Q: The target is a PIN domain-containing protein from Euryarchaeota.

Target sequence: MIFIDASFFIAASIKKDQWHTRVLEILPEVTKQDKMTSIVVLSEAVTMVGSLAGGKMGARLYNYIIDNHEVKFVDKDLSTQAMNFFLKYDGVLSFADSVSLELMKQGKVDTIASFDSDFDKVEGIVRIH

Starting nanobody: QVQLQESGGGLVQPGGSLRLSCAASGFTFSDSIMSWVRQAPGEGREWVSSIMPGDNKAYYADSVKGRFTIARDNVKNTLYLLMDSLKSDDTAVYYCAKVAEYNGIIEPYMYWGQGTQVTVSS

The predicted pose of the binder on its target:
Amino acid sequence: MIFIDASFFIAASIKKDQWHTRVLEILPEVTKQDKMTSIVVLSEAVTMVGSLAGGKMGARLYNYIIDNHEVKFVDKDLSTQAMNFFLKYDGVLSFADSVSLELMKQGKVDTIASFDSDFDKVEGIVRIH
Amino acid sequence: QVQLQESGGGLVQPGGSLRLSCAASGFTFSDSIMSWVRQAPGEGREWVSSIMPGDNKAYYADSVKGRFTIARDNVKNTLYLLMDSLKSDDTAVYYCAKVAEYNGIIEPYMYWGQGTQVTVSS
Repeated sequence: MIFIDASFFIAASIKKDQWHTRVLEILPEVTKQDKMTSIVVLSEAVTMVGSLAGGKMGARLYNYIIDNHEVKFVDKDLSTQAMNFFLKYDGVLSFADSVSLELMKQGKVDTIASFDSDFDKVEGIVRIH
Repeated sequence: QVQLQESGGGLVQPGGSLRLSCAASGFTFSDSIMSWVRQAPGEGREWVSSIMPGDNKAYYADSVKGRFTIARDNVKNTLYLLMDSLKSDDTAVYYCAKVAEYNGIIEPYMYWGQGTQVTVSS
């Protein structure tokens, strides 16, 4: 199981993204695994792709994520628990990143596909980039 | 149904050359991102090269840059890898791969062929 971050979805969707071709390079590693993400990641990725490439492309990404990932939804208890990571890293990791880390902890997932180097500050996870 | 069949592997001396071919069917080849991936014995799969549809822009791993050339023939639906200046470190099974896409989005999936063995031995 691998957690997929918003930066990966954006890079995979946007040809002009600086990481677009890097997605191709890491595909052999990512393709081996079942994939999870969150509604918060989905919100960020779809909004950004919609802003950059239009509503139709954003909607395509939405359908792709929903159909091909285990998408975790966030309730009050999960968001409260995620604040432990937010405080631990003194807000360097966003709320969205903190939710991702809490979901990875609860799911015992140690690997994240992300082009955000802030995840390298987190012990016990491996970032594929 | 995606079908990929590699050929052209074999035994070659260091410094030698080979041309790998991949016959493709079951999808629109000219619209697809195509890749070569290799796997040495006991190792993970290593990306070698990709070629974009349309402009045929090509990308290479640092380990093969300047020695290998990826090419496609959209009339014959065939992907090629031209390998020059072969080294013992190039010994691997070479796979032709189609990058999966969902309406222009790169999916984290590849469709693989059976592979062709390349052995570089003195």

A: All structures and binding effects here are computed predictions, untested by experiment.

Q: Numbering each chain sequentially, what does p.Asn103Asp + p.Met110Ala do in the binder's CDR3?

A: It is predicted to impair binding, so the starting design stays. Asn103 only grazes target Arg60, while Met110 lies against target Leu27 and Pro28 and hydrogen-bonds through its backbone to Thr31. The candidate has no reliable pose. Losing methionine's nonpolar bulk may matter, but the two effects cannot be separated.

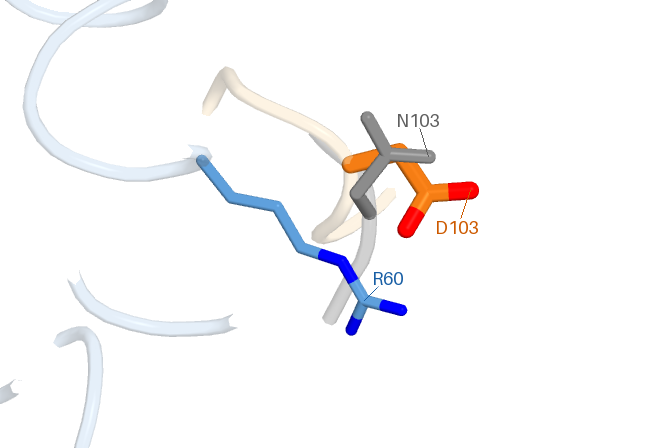
Mutation p.Asn103Asp is overlaid on the earlier pose near target Arg60, with the old side chain gray, the new one orange and target residues blue. In every panel, a dashed line is a polar contact in that particular model; a bond that most other predictions lack is treated as absent in the text.

Q: What about p.Pro108Thr, also in CDR3?

A: This is a predicted gain and becomes the best design so far. Threonine keeps proline's contacts with target Phe8, Val30 and Lys35, adding backbone hydrogen bonds to Thr31, Lys35 and Tyr64 and a side-chain bond to Tyr64. Removing proline's ring frees a backbone NH and probably lets the loop settle against these partners.

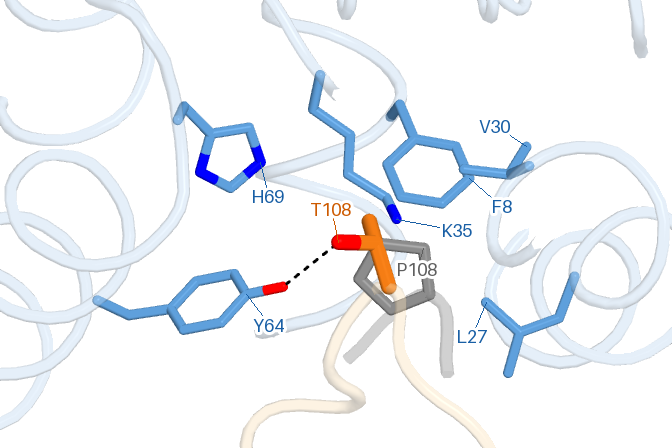
Mutation p.Pro108Thr is shown with target Phe8, Val30, Lys35 and Tyr64.

Q: How does p.Ile33Ala in CDR1 fare?

A: The candidate is expected to be a much weaker binder. Ile33 rests against target Leu24, and the alanine version cannot be placed with confidence. A methyl group is probably too short to cover that leucine.

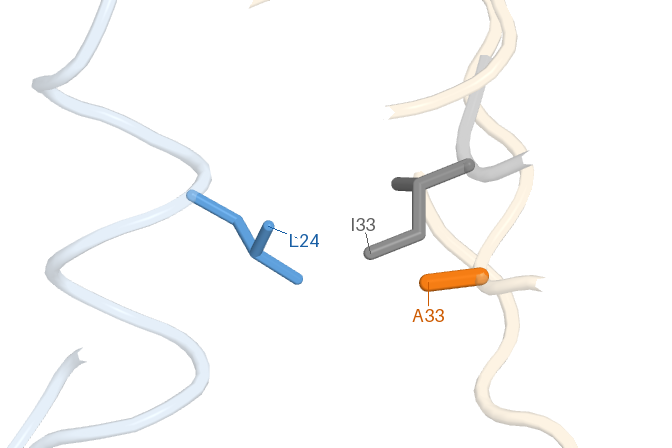
Mutation p.Ile33Ala appears beside target Leu24.

Q: And p.Ser50Val + p.Asn103Val, in CDR2 and CDR3?

A: Together they are predicted to be very harmful. Ser50 just brushes target Leu24, while Asn103 contacts target Arg60 and forms a backbone hydrogen bond to it. No dependable pose emerges with the valines. Both replace polar groups with branched, nonpolar ones, and either could be responsible.

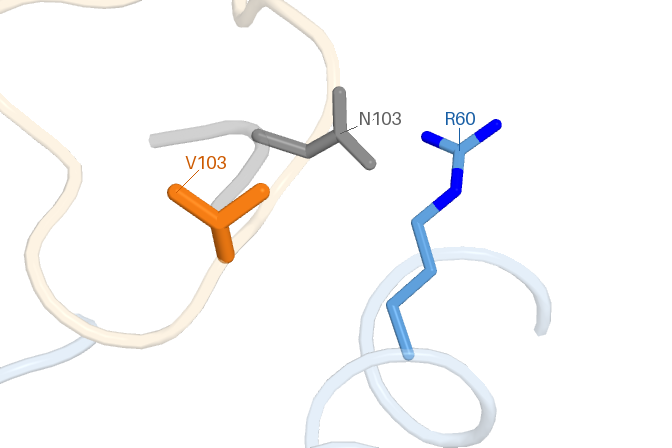
Mutation p.Asn103Val is drawn with target Arg60.

Q: What happens with p.Lys57Ala in CDR2?

A: It is predicted to improve binding and joins Thr108 in the best design so far. Neither lysine nor alanine here touches the target consistently. The mutation removes a flexible, positively charged side chain, but the contacts do not explain the gain.

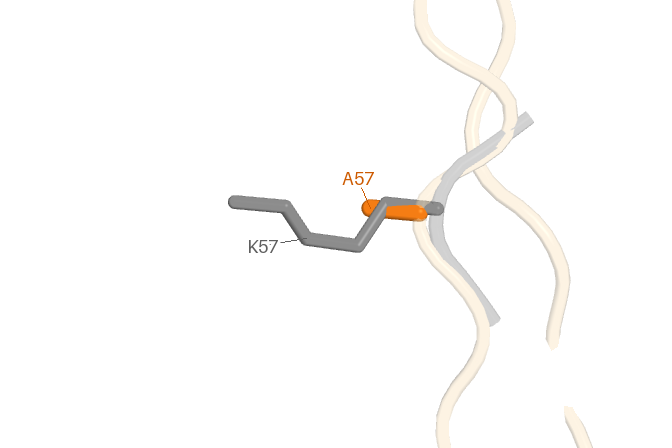
Mutation p.Lys57Ala is shown with no target residue near enough to draw.

Q: What does p.Asn103Asp do by itself?

A: It brings a large predicted loss. Asn103 leans on target Arg60, whereas the aspartate candidate finds no convincing pose. An acid might seem a natural partner for arginine, but a nearby opposite charge does not guarantee a salt bridge. The cost of stripping water from aspartate may outweigh any attraction.

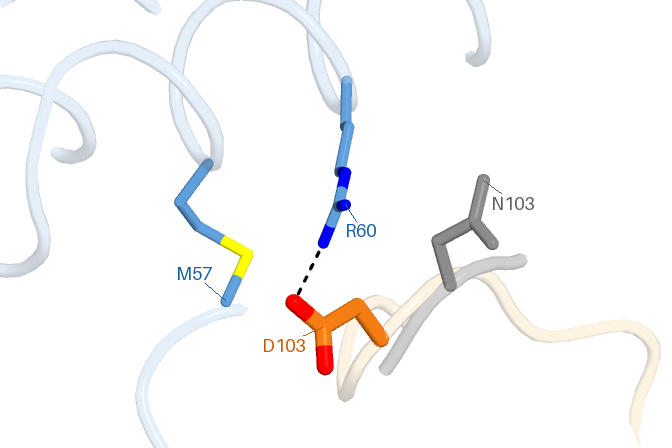
Mutation p.Asn103Asp appears with target Met57 and Arg60.

Q: And p.Thr108Pro, restoring the original residue?

A: That is predicted to impair binding severely. Proline touches target Phe8, Lys35 and Tyr64, but gives up contact with Leu27 and Val30 and the hydrogen bonds to Thr31, Lys35 and Tyr64. This supports the idea that the backbone here needs freedom to form hydrogen bonds.

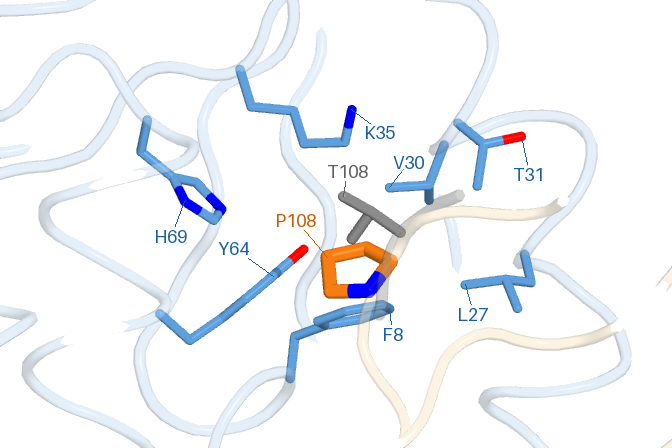
Mutation p.Thr108Pro is shown among target Phe8, Leu27, Val30, Thr31, Lys35 and Tyr64.

Q: How about p.Ser50Trp in CDR2?

A: A much weaker binder is expected. Where serine hardly reaches target Leu24, tryptophan presses against both Leu24 and Thr21. However, binder Tyr59 loses target Thr21, binder Ile105 loses target Ala12, and binder Thr108 loses its backbone bond to target Thr31. The bulky ring seems to make its contacts by displacing others.

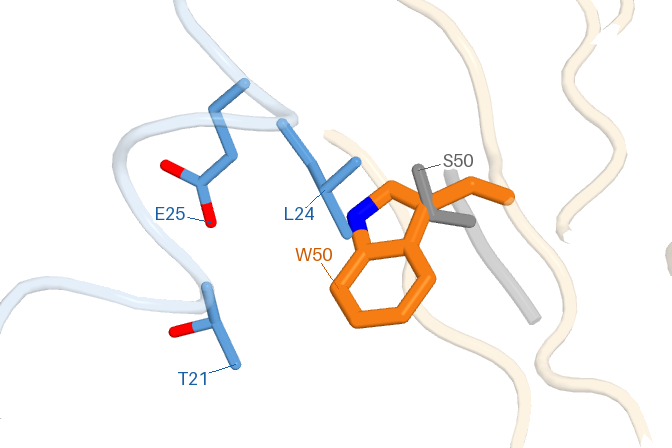
Mutation p.Ser50Trp is drawn with target Thr21, Leu24 and Glu25.

Q: What follows from p.Val99Tyr in CDR3?

A: The predicted loss is large. Tyrosine retains valine's contacts with target Leu24 and Leu27 and adds a hydrogen bond to the Leu24 backbone. Yet binder Ile105 separates from target Ala12, and binder Thr108 loses its backbone bonds to target Thr31 and Lys35. The larger residue may lever the loop out of position.

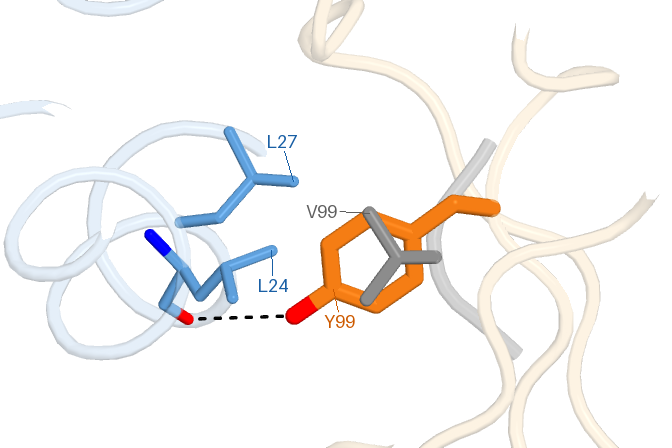
Mutation p.Val99Tyr appears beside target Leu24 and Leu27.

Q: What about p.Ile33Gly + p.Ile105Trp, in CDR1 and CDR3?

A: This pair is predicted to be very harmful. Ile33 covers target Leu24, and Ile105 nestles among target Ala12, Ser13, Met57, Arg60 and Leu61. The candidate's placement is uncertain. Glycine removes a side chain that already tolerates trimming poorly, so tryptophan may crowd its site but cannot be singled out.

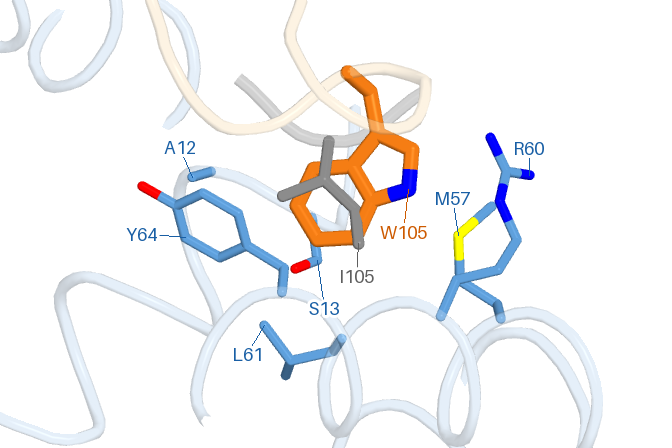
Mutation p.Ile105Trp is shown with target Ala12, Ser13, Met57, Arg60 and Leu61.

Q: And p.Ile106Ser in CDR3?

A: It is predicted to impair binding greatly. Ile106 fits against target Ala12, His20, Val23 and Leu24, with a hydrogen bond between its backbone and that of Ala12. Serine yields no trustworthy pose. It could make the same backbone bond in principle, which suggests that isoleucine's hydrophobic bulk holds this segment in place.

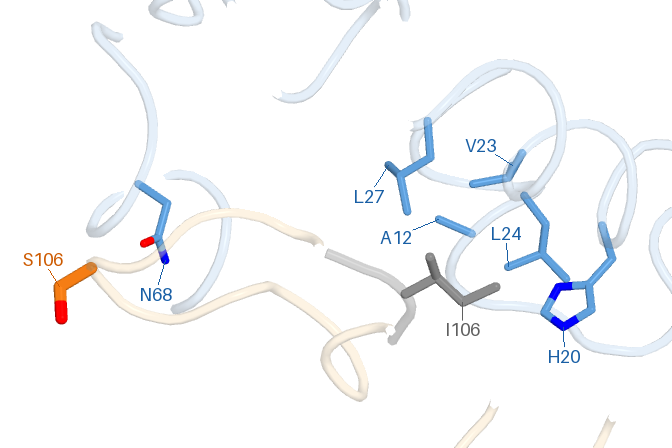
Mutation p.Ile106Ser is overlaid on the earlier pose near target Ala12, His20, Val23 and Leu24.

Q: How does p.Asn103Thr + p.Ile105Pro fare?

A: This candidate is expected to bind far more weakly. Asn103 meets target Arg60 and Ile105 fills the site between target Ala12 and Leu61, but the replacements cannot be located reliably. Proline may distort the loop, though threonine could also contribute.

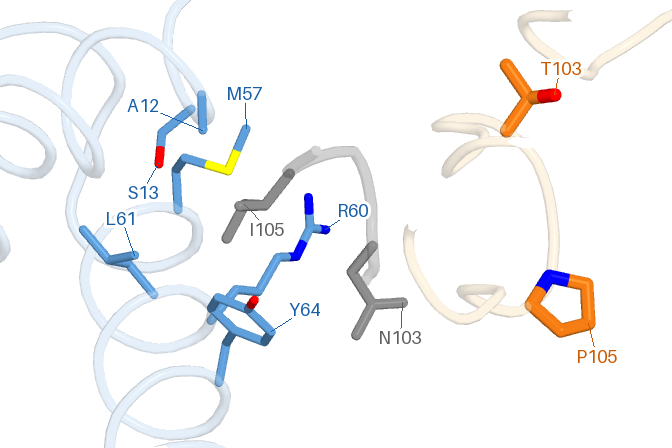
Mutations p.Asn103Thr + p.Ile105Pro are overlaid on the earlier pose near target Ala12, Ser13, Met57, Arg60 and Leu61.

Q: What does p.Val99Leu + p.Thr108Gln do?

A: It gives a large predicted loss. Val99 sits on target Leu24 and Leu27, while Thr108 combines hydrogen bonding with packing around target Phe8, Leu27 and Val30. With no clear pose afterward, the cause is uncertain: leucine may be too big, or glutamine too polar for its surroundings.

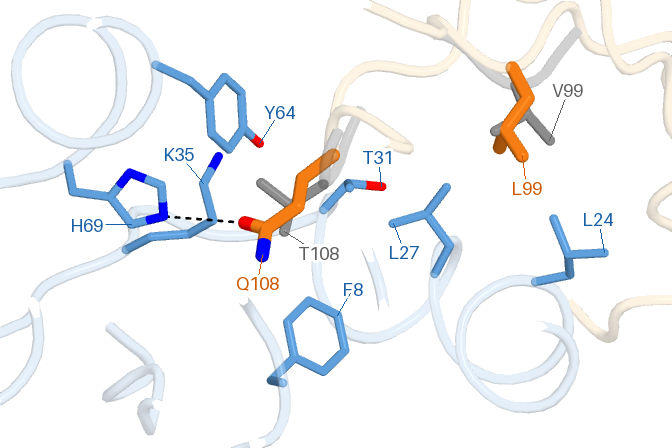
Mutations p.Val99Leu + p.Thr108Gln appear with target Phe8, Leu24, Leu27, Thr31, Lys35 and Tyr64.

Q: And p.Val99Met + p.Ile105Tyr?

A: These are predicted to impair binding sharply. Compact, branched residues, one on target Leu24 and Leu27 and the other by target Met57 and Leu61, give way to longer ones, and the model cannot settle on an arrangement. Crowding is plausible at either site.

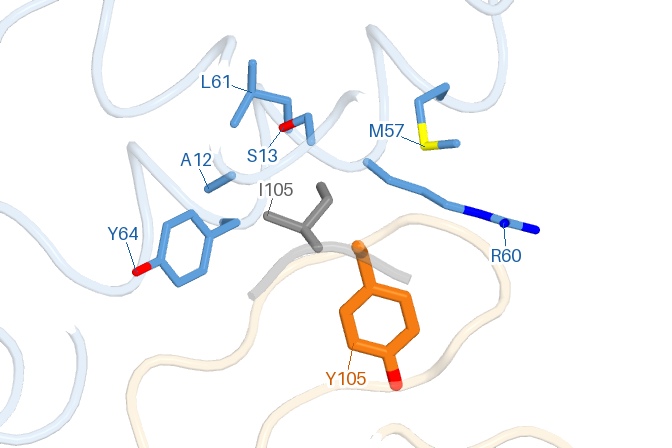
Mutation p.Ile105Tyr is drawn with target Ala12, Ser13, Met57, Arg60 and Leu61.

Q: What happens with p.Met52His in CDR2?

A: It is predicted to be harmful, so the best design so far still carries only Ala57 and Thr108 as changes. Methionine skims target His20 and Leu24, while histidine makes fuller contact with Leu24. These contacts do not account for the loss.

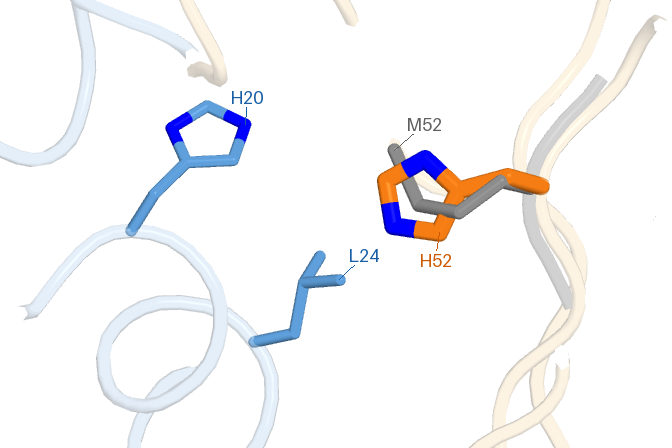
Mutation p.Met52His appears beside target His20 and Leu24.

Q: How about p.Asn103Tyr + p.Thr108Phe?

A: The candidate is expected to be a stronger binder, and both mutations are kept. Tyr103 maintains contact with target Arg60 and makes a backbone hydrogen bond to it. Phe108 retains target Phe8, Leu27 and Lys35, leaves Val30, and reaches Ile4, Phe9, Ala12 and Val23. Its backbone bonds to Lys35 and Tyr64 persist, while the bond to Thr31 and threonine's side-chain bond to Tyr64 disappear.

Elsewhere, binder Ile106 gains target Leu27, and binder Met110 stops packing against target Thr31. Filling a hydrophobic pocket with the phenyl ring plausibly outweighs the lost bonds, but neither mutation is assessed alone.

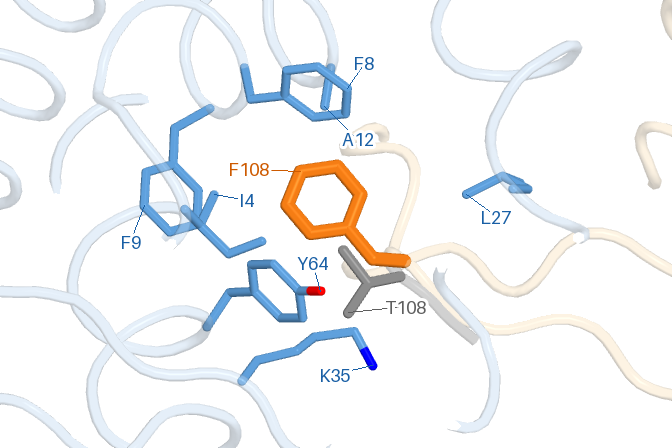
Mutation p.Thr108Phe is shown among target Ile4, Phe8, Phe9, Ala12, Leu27, Lys35 and Tyr64.

Q: Which design is best overall?

A: Relative to the start, it carries p.Lys57Ala + p.Asn103Tyr + p.Pro108Phe. It is expected to be a much stronger binder, with moderate confidence in its modeled interface.

Final nanobody: QVQLQESGGGLVQPGGSLRLSCAASGFTFSDSIMSWVRQAPGEGREWVSSIMPGDNAAYYADSVKGRFTIARDNVKNTLYLLMDSLKSDDTAVYYCAKVAEYYGIIEFYMYWGQGTQVTVSS

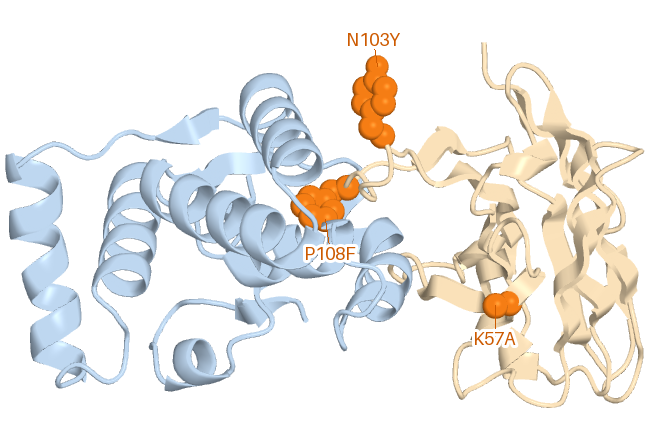
The final complex shows the target in pale blue and the binder in pale orange, with side chains that differ from the start as orange spheres.

Q: What does this target want from a binder?

A: The predictions favor a closely fitted, largely hydrophobic CDR3 against the target's helices. Binder Ile105 and Ile106 supply branched, nonpolar side chains around target Ala12. Binder position 108 does best with a backbone able to hydrogen-bond to target Lys35 and Tyr64, and the favored combination puts phenylalanine there with a neutral tyrosine at 103. Binder Ile33 and Val99 cover target Leu24, Met110 spans target Leu27 and Pro28, and alanine is preferred to lysine at binder position 57 for unclear reasons.

In the binder, the predictions disfavor shrinking Ile33 or Ile106, aspartate at 103, proline at 108, and large aromatics at 50 or 99. Replacements of Ile105 also fare poorly, though always alongside another mutation. An added contact appears worthwhile only when CDR3 stays seated.